The binder covers a face of the Pseudomonas single-stranded DNA-binding protein built from strands and their adjoining loops. Small nonpolar side chains share this surface with arginines, acids and a histidine.

Target sequence: MNYIDNLDENHATVTGVMIGESQTFEHRANLRTLQISARSYGKTFYEDKRESHRERLMIELHDNAAEKAEYYQAGDILHIRGQLQVRKWFDGHGVQQIRVVIVVDDHRKVNKLEKSPHNPAGQESAVAVNRQAG

Starting design, a 93-residue minibinder: GKLSFEKIKKVIQSFAGSDIIVEKRPMEDDFAVIALFTKNGKFTLVVDMDEDENTTEVEVQMKKGKSVFHKIIKKYGLDKETIREVVEAVLAQ

The predicted pose of the binder on its target:
Amino acid sequence: MNYIDNLDENHATVTGVMIGESQTFEHRANLRTLQISARSYGKTFYEDKRESHRERLMIELHDNAAEKAEYYQAGDILHIRGQLQVRKWFDGHGVQQIRVVIVVDDHRKVNKLEKSPHNPAGQESAVAVNRQAG
Amino acid sequence: GKLSFEKIKKVIQSFAGSDIIVEKRPMEDDFAVIALFTKNGKFTLVVDMDEDENTTEVEVQMKKGKSVFHKIIKKYGLDKETIREVVEAVLAQ
Repeated sequence: MNYIDNLDENHATVTGVMIGESQTFEHRANLRTLQISARSYGKTFYEDKRESHRERLMIELHDNAAEKAEYYQAGDILHIRGQLQVRKWFDGHGVQQIRVVIVVDDHRKVNKLEKSPHNPAGQESAVAVNRQAG
Repeated sequence: GKLSFEKIKKVIQSFAGSDIIVEKRPMEDDFAVIALFTKNGKFTLVVDMDEDENTTEVEVQMKKGKSVFHKIIKKYGLDKETIREVVEAVLAQ
């Protein structure tokens, strides 16, 4: 589909670490959600910070994508492609809740996990040289 | 060089002995995912230190994403007392 959809762009691609277990929902067939921690870099709302931060991102998987994610576990590194959507509902107190989610088009586990032996700070040689000097 | 898996494991074991089996997952100087196993189930310990915010967020989840411990510390660093609280929360399940 490349006619009206090309006027609006809504694509998110992230790679991050799955935190916790995925969830399924009674009476919500073919729906699974999970949370990943992914780094963002550069400026924040308030200024020119150069440090990275970890963002906790909610991931929604539907239908076949949900089934394929069943065996993911906390600590897995996931590559996610999808679109941003906003979920709105009223909680048990009548307060509107708003949450941004990534609705998945494509996802996979990244198989190239760096396996540092004993010191995570030294697993990459360039970083190790910097740290060891200290 | 802030988070050390070996130090975290040793402290957990000092409070829990063999009651908690500790297994490493992806880990960086300021971020860790650590699996914890007891006879009653599997838990995930997540530690996220943010130097700019001067915070350390510590959370433990069990199955179905249930959070059984969640603490944000106003400092950059994980201390032994917080690990003790984690152990207590895990063993209480």

Every structure and binding outcome here is computed; none is measured. Each design makes one or more replacements in the incumbent, the best binder so far, and is compared with it.

## Design 1: Lys63

Problem: The binder's Lys63, in a loop, grazes target Glu21. Can Lys63→Val out-bind the incumbent?

Solution: No, it is predicted to fall short, and no reliable pose emerges. Losing a positive charge near an acid may matter, but so faint a contact explains little.

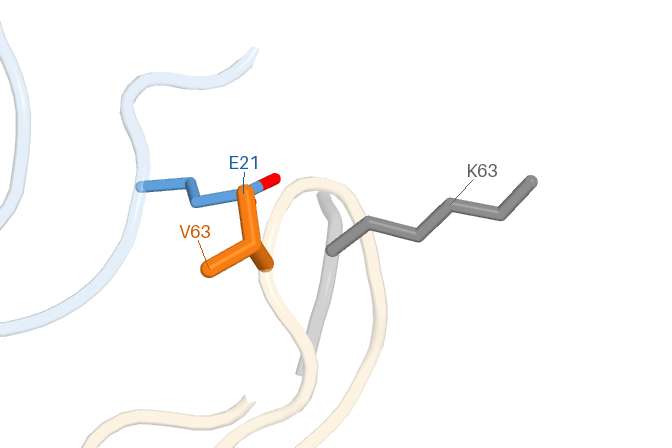
Lys63→Val overlaid on the earlier pose near target Glu21, with the old side chain gray, the new one orange and target residues blue. In every panel, a dashed line is a polar contact in that particular model; only those that persist from model to model count as bonds in the text.

## Design 2: Lys24, Arg25 and Phe31

Problem: On binder strand 1, Lys24 has no steady contact and Arg25 rests on target Gly75. On strand 2, Phe31 lies against target Val17, Ser37 and Arg54. Is binding better with Lys24→Arg, Arg25→Leu and Phe31→Leu?

Solution: No, it is predicted to be worse, with the binder's placement uncertain. Leucine may cover less surface than the aromatic ring, but the three replacements cannot be judged separately.

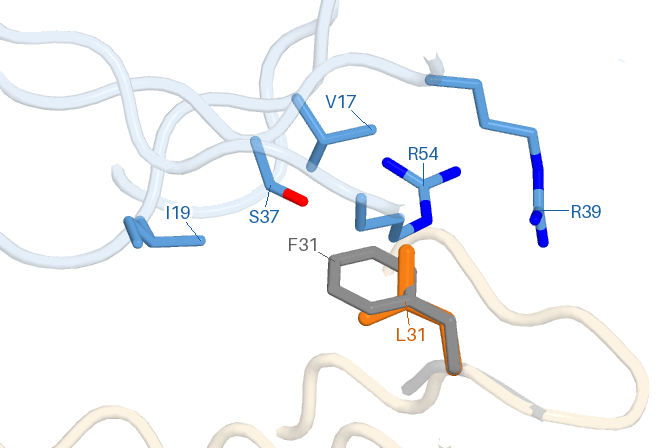
Phe31→Leu overlaid on the earlier pose, with target Val17, Ser37 and Arg54.

## Design 3: Val33, Val46 and Asp52

Problem: The binder's strand residues Val33 and Val46 pack against target Gly75 and Ile19, respectively. Its loop residue Asp52 touches target Glu51, a like charge. Does a design with Val33→Ile, Val46→Thr and Asp52→Val at least match the incumbent?

Solution: Yes, it matches in the prediction, though the incumbent stays. The pose shifts: Ile33 meets target Ile19 and Ala74, Thr46 stays on Ile19, and Val52 only brushes Glu51. Binder Gln61 and Val68 pick up target Glu21 while Arg25 leaves Gly75, so gains and losses may cancel.

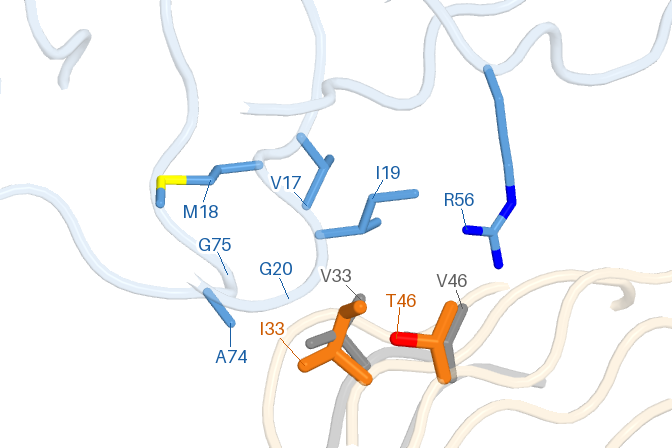
Val33→Ile and Val46→Thr, with target Ile19, Ala74 and Gly75.

## Design 4: Met27

Problem: Met27, on binder strand 1, makes no lasting contact with the target. How does Met27→Phe affect binding?

Solution: Negatively, the prediction says, and the complex has no dependable pose. No lost contact accounts for this.

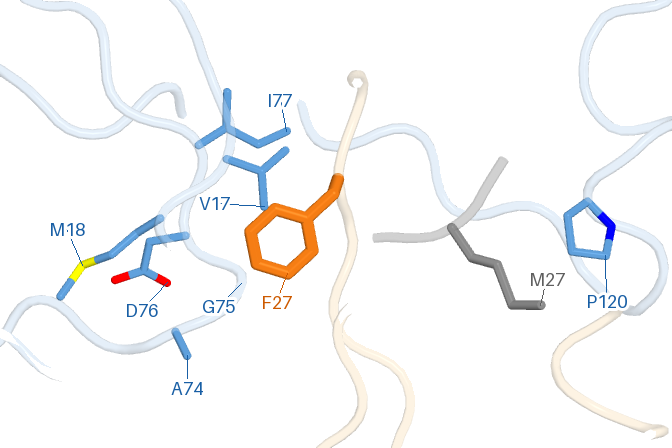
Met27→Phe overlaid on the earlier pose, with target Val17, Gly75 and Ile77.

## Design 5: Asp29

Problem: The binder's Asp29 sits in a loop without a steady target partner. Can Asp29→Met beat the incumbent?

Solution: No, its computed binding falls short, and its docking is uncertain. The contacts offer no explanation, though methionine may suit the loop poorly.

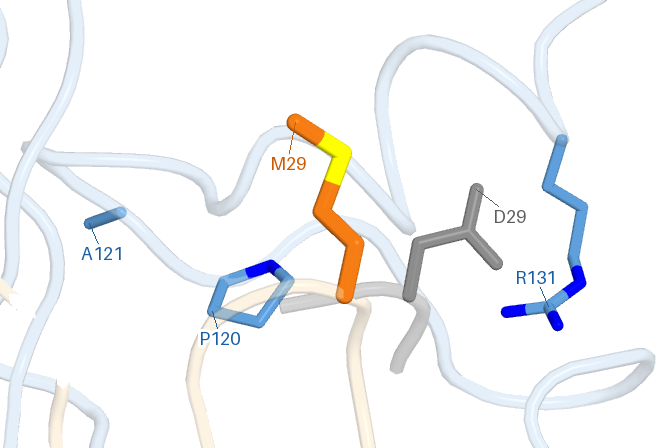
Asp29→Met, with target Pro120, Ala121 and Arg131.

## Design 6: Asp29 again

Problem: Does the same noncontacting binder residue give better binding as Asp29→Pro?

Solution: No, predicted binding is about the same, and the incumbent stays. Pro29 also has no steady partner, although binder Val33 gains target Ala74 and Gln61 hydrogen-bonds to target Gln35. Aspartate and proline both suit turns, so loop shape may matter more here than charge.

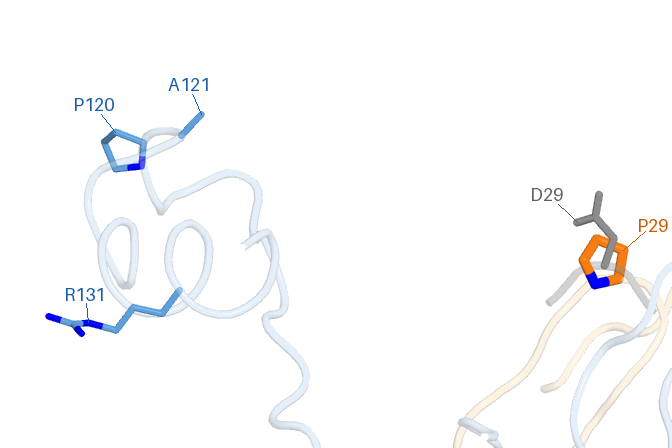
Asp29→Pro, with target Pro120, Ala121 and Arg131.

## Design 7: Glu53, Met62 and Lys64

Problem: In the binder's loops, Glu53 has no stable contact, Met62 skims target Glu21, and Lys64 makes backbone hydrogen bonds to target Glu21 and Gln23. Is a design with Glu53→Arg, Met62→Asn and Lys64→Gln at least as good as the incumbent?

Solution: Yes, it is predicted to surpass it, and becomes the new incumbent. In the shifted pose, neither Arg53 nor Asn62 holds a steady contact, and Gln64 keeps only the bond to Gln23. These contacts do not explain the gain, and no single replacement can claim it.

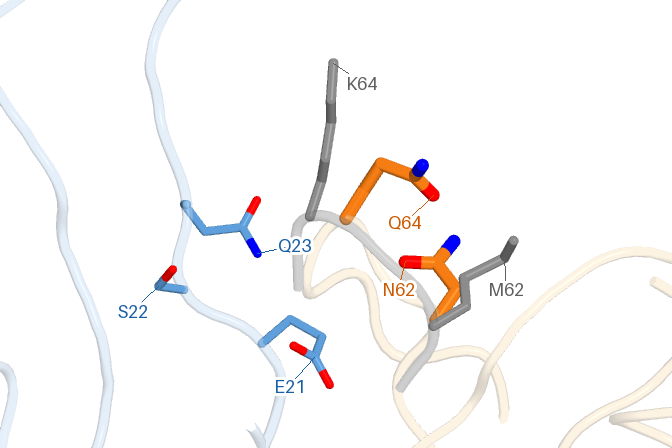
Lys64→Gln and Met62→Asn, with target Glu21, Ser22 and Gln23.

## Design 8: Glu28

Problem: Glu28, on binder strand 1, forms salt bridges with target Arg39 and Arg54. What does Glu28→Asp do to binding?

Solution: Very little, as modelled, so it is not kept. The shorter acid loses both bridges and the pose moves, with binder Asp52 trading contact with target His53 for a hydrogen bond to the backbone of target Ser52. The bridges seem dispensable, perhaps because water competes for exposed charges.

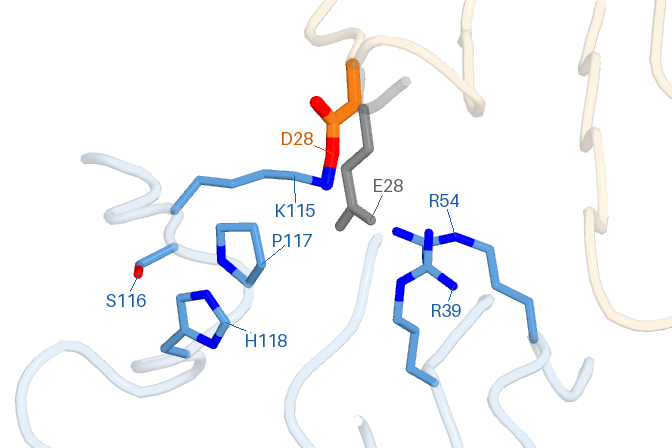
Glu28→Asp, with target Arg39 and Arg54.

## Design 9: Glu28, Asp30 and Lys42

Problem: Binder Glu28 pairs with target Arg39 and Arg54, and loop residue Asp30 with Arg39. Lys42, on strand 3, pairs with target Glu21 and hydrogen-bonds to Gln73. Can Glu28→Ser, Asp30→Tyr and Lys42→Asp together out-bind the incumbent?

Solution: No, they are predicted to fall far short, leaving no trustworthy pose. Both acids facing Arg39 disappear and a new acid lands near Glu21. Either could hurt, and this design cannot separate them.

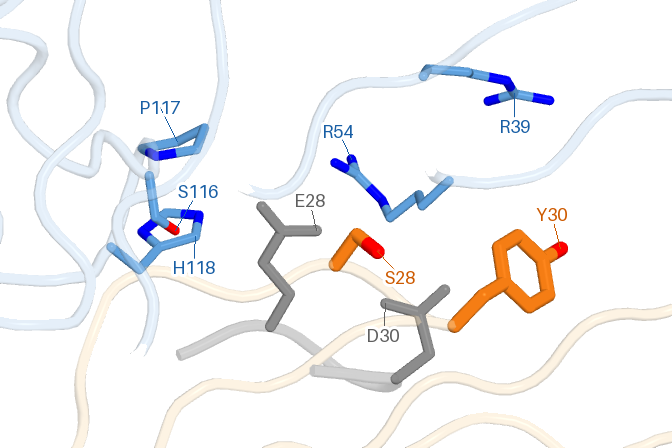
Glu28→Ser and Asp30→Tyr, with target Arg39 and Arg54.

## Design 10: Glu28 and charge

Problem: Binder Glu28 still bridges to target Arg39 and Arg54. Does Glu28→Arg bind better?

Solution: No, it is computed to be about the same, and the incumbent stands. Arg28 sits near the like charge of Arg54, but the pose shifts and binder Asp30 and Asp48 pair with that arginine, plausibly compensating. Binder Arg25 gains target Ala74, while Asp52 leaves target His53.

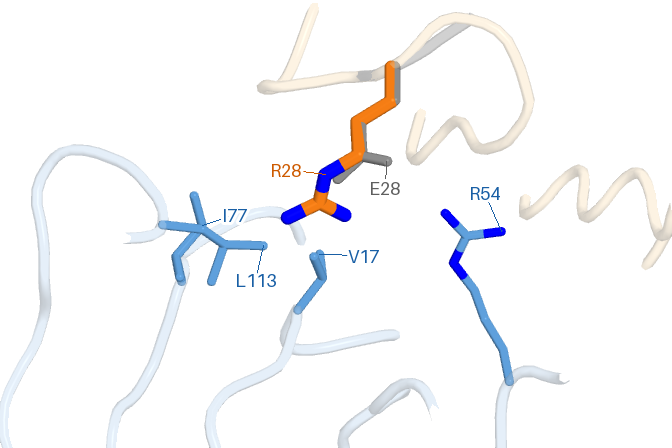
Glu28→Arg with the old binder overlaid on the new pose, near target Val17, Arg54 and Ile77.

## Design 11: Glu28 and a ring

Problem: Glu28→Tyr puts an aromatic ring in place of the binder acid that pairs with target Arg39 and Arg54. Does it at least equal the incumbent?

Solution: Yes, and it is predicted to do better, becoming the incumbent. Tyr28 packs against Arg54 in a shifted pose, and binder Asp52 again trades target His53 for the Ser52 backbone. That trade also occurs in design 8 without benefit, so the ring is the likelier cause. Aromatic faces pack well against arginine.

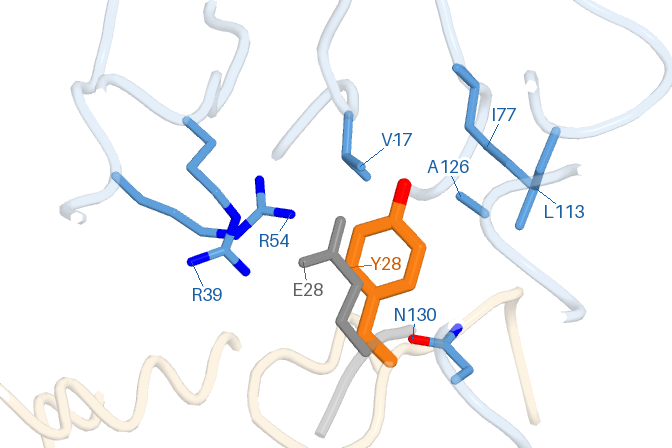
Glu28→Tyr, with target Val17, Arg39 and Arg54.

## Design 12: Arg53

Problem: In the current incumbent, the binder's loop residue Arg53 hydrogen-bonds to and packs against the target's His53. How is binding affected by Arg53→Leu?

Solution: Predicted binding suffers badly. Leu53 lies against target Arg50 instead, and binder Asp52 loses target Glu51 and Ser52, although Lys42 gains packing on target Glu21. Leucine's side chain cannot hydrogen-bond, which probably loosens this loop's hold.

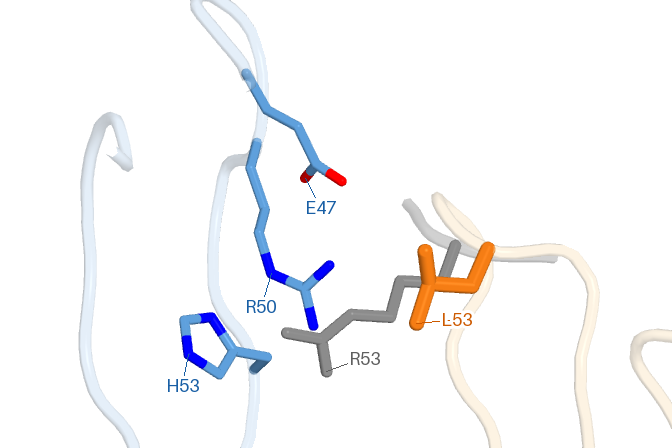
Arg53→Leu, with target Glu47, Arg50 and His53.

## Design 13: Asp52

Problem: The binder's Asp52 rests on target Glu51 and hydrogen-bonds to the backbone of target Ser52. Can Asp52→Gln outdo the incumbent?

Solution: No, it falls short in the model. Gln52 only grazes target Glu51 and His53, and the hydrogen bond is gone. Valine is tolerated among design 3's replacements, before this bond forms, so the short acid may matter mainly in the present pose.

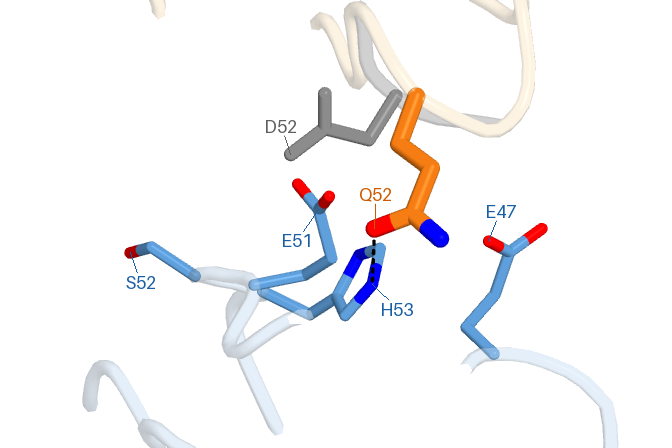
Asp52→Gln, with target Glu51, Ser52 and His53.

## Design 14: Pro26

Problem: Pro26, on binder strand 1, now packs against target Gly75 alone. Is binding better with Pro26→Phe?

Solution: Yes, it is predicted to be far better, and this becomes the incumbent. Phe26 spans target Val17, Gly75 and Ile77. Glycine has no side chain, so it likely leaves room for a ring to bury the nonpolar surface of the neighboring valine and isoleucine.

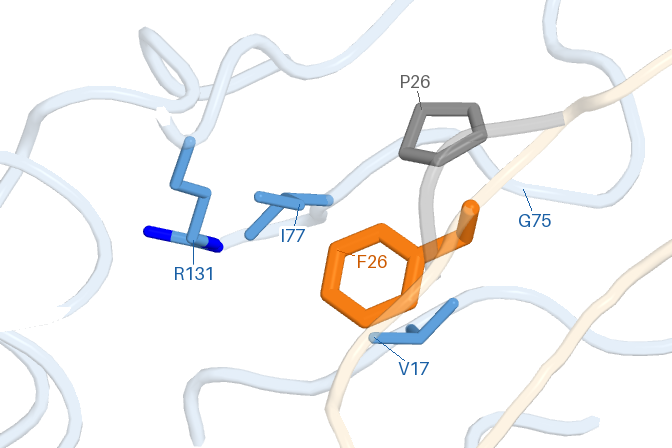
Pro26→Phe, with target Val17, Gly75 and Ile77.

## Design 15: Arg53 again

Problem: Binder Arg53 both packs against target His53 and hydrogen-bonds to it. Does Arg53→Tyr hold level with the incumbent?

Solution: No, it is expected to bind less well. Tyr53 keeps the packing but loses the hydrogen bond. Together with the leucine result, this suggests that the site wants arginine's long, polar reach as well as bulk.

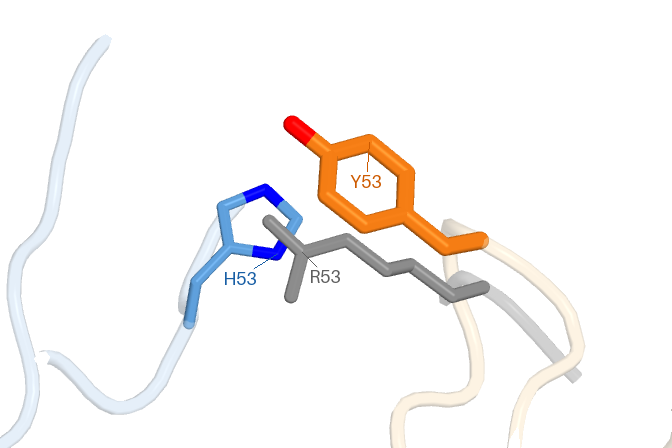
Arg53→Tyr, with target His53.

## Design 16: Val33, Asp50 and Glu59

Problem: On the binder's strands, Val33 covers target Ala74 and Gly75, Asp50 hydrogen-bonds to target His53, and Glu59 pairs with target Arg56. How do Val33→Ala, Asp50→Leu and Glu59→Arg affect binding?

Solution: Very negatively, by prediction, and no convincing pose is found. The design trims a packing group, removes a hydrogen-bond partner and sets arginine against arginine. Any of these could contribute.

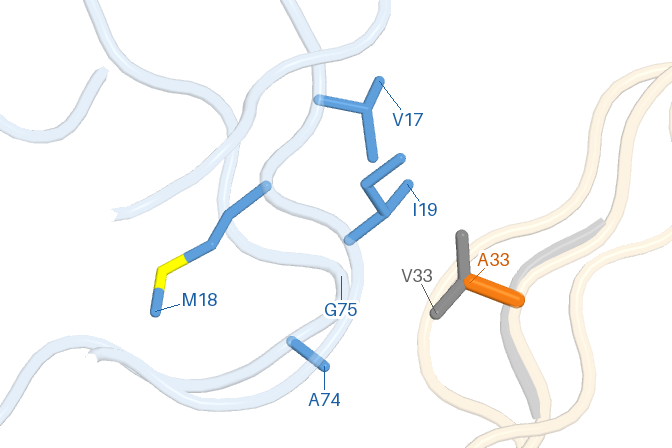
Val33→Ala overlaid on the earlier pose, with target Ile19, Ala74 and Gly75.

## Design 17: Arg25

Problem: Binder Arg25 now packs against target Gln73, hydrogen-bonds to it and to the Ala74 backbone, and forms a salt bridge with Asp76. Can Arg25→Gln out-bind the incumbent?

Solution: No, its predicted binding is weaker. Gln25 merely rests on Ala74. Shorter and neutral, it apparently cannot serve several polar partners as arginine's guanidinium group does.

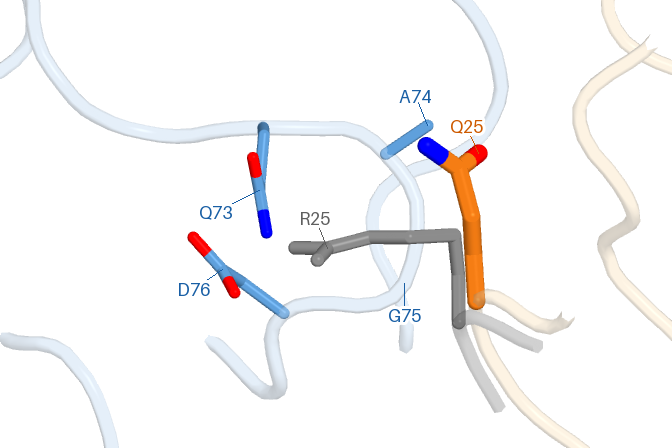
Arg25→Gln, with target Gln73, Ala74 and Asp76.

## Design 18: Gln64

Problem: The binder's loop residue Gln64 makes a backbone hydrogen bond to target Gln23. Does Gln64→Lys, restoring the starting residue, improve binding?

Solution: No, the modelled result is about the same, and Gln64 stays. Lys64 makes only glancing contact with Gln23. This hints that design 7 owes its gain to its other replacements, though the binder has since changed.

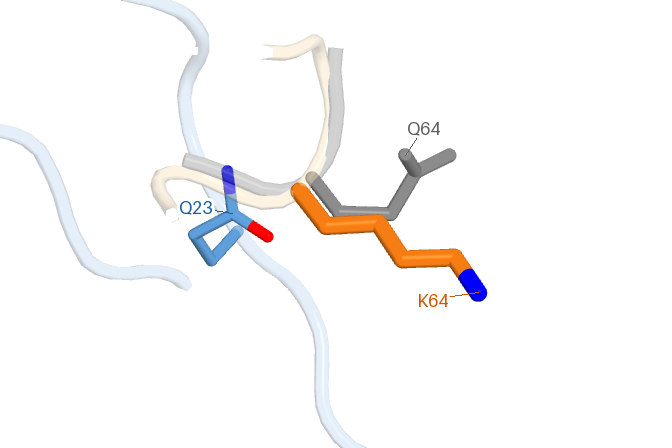
Gln64→Lys, with target Gln23.

## Design 19: Gln64 again

Problem: Gln64→Trp puts a large ring on the binder residue whose backbone bonds to target Gln23. Is the result at least as good as the incumbent?

Solution: Yes, it is predicted to match it, so the incumbent remains. The pose shifts but the bond persists. With glutamine, lysine and tryptophan all comparable, this side chain seems to matter little.

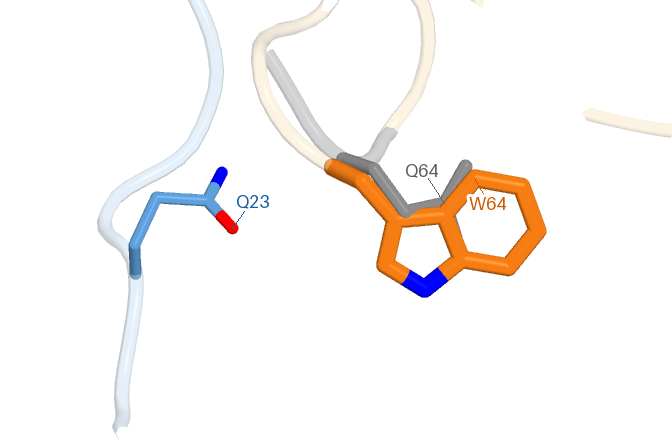
Gln64→Trp, with target Gln23.

## What the target wants

The best binder is design 14, carrying Pro26→Phe, Glu28→Tyr, Glu53→Arg, Met62→Asn and Lys64→Gln. It is predicted to bind far better than the start, with a confidently modelled interface.

Final sequence: GKLSFEKIKKVIQSFAGSDIIVEKRFMYDDFAVIALFTKNGKFTLVVDMDEDRNTTEVEVQNKQGKSVFHKIIKKYGLDKETIREVVEAVLAQ

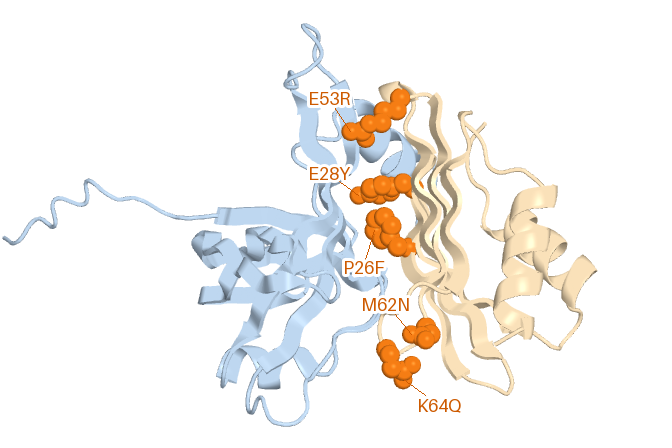
The final complex, with the target pale blue, the binder pale orange and side chains that differ from the start as orange spheres.

Above all, the predictions favor an aromatic ring at binder position 26, over target Val17, Gly75 and Ile77. Binder Phe31, Val33 and Val46 extend that nonpolar contact. Tyrosine is the best residue tried at position 28, although its packing on target Arg54 is not a steady feature of the final model.

Around this patch, they favor arginine at binder position 25 for target Gln73, Ala74 and Asp76, arginine at 53 for target His53, and aspartate at 52 for the target's Ser52 backbone. Binder Asp30, Lys42, Asp50 and Glu59 complement target Arg39, Glu21, His53 and Arg56, respectively. They look worth keeping, though each is replaced only in combination. Position 64 is permissive.

The predictions disfavor giving up the polar contacts at binder positions 25, 52 and 53, or stripping several charge pairs at once. They also argue against Phe27, Met29 and Val63 in the binder, even though the residues these replace have little or no contact with the target in the starting design.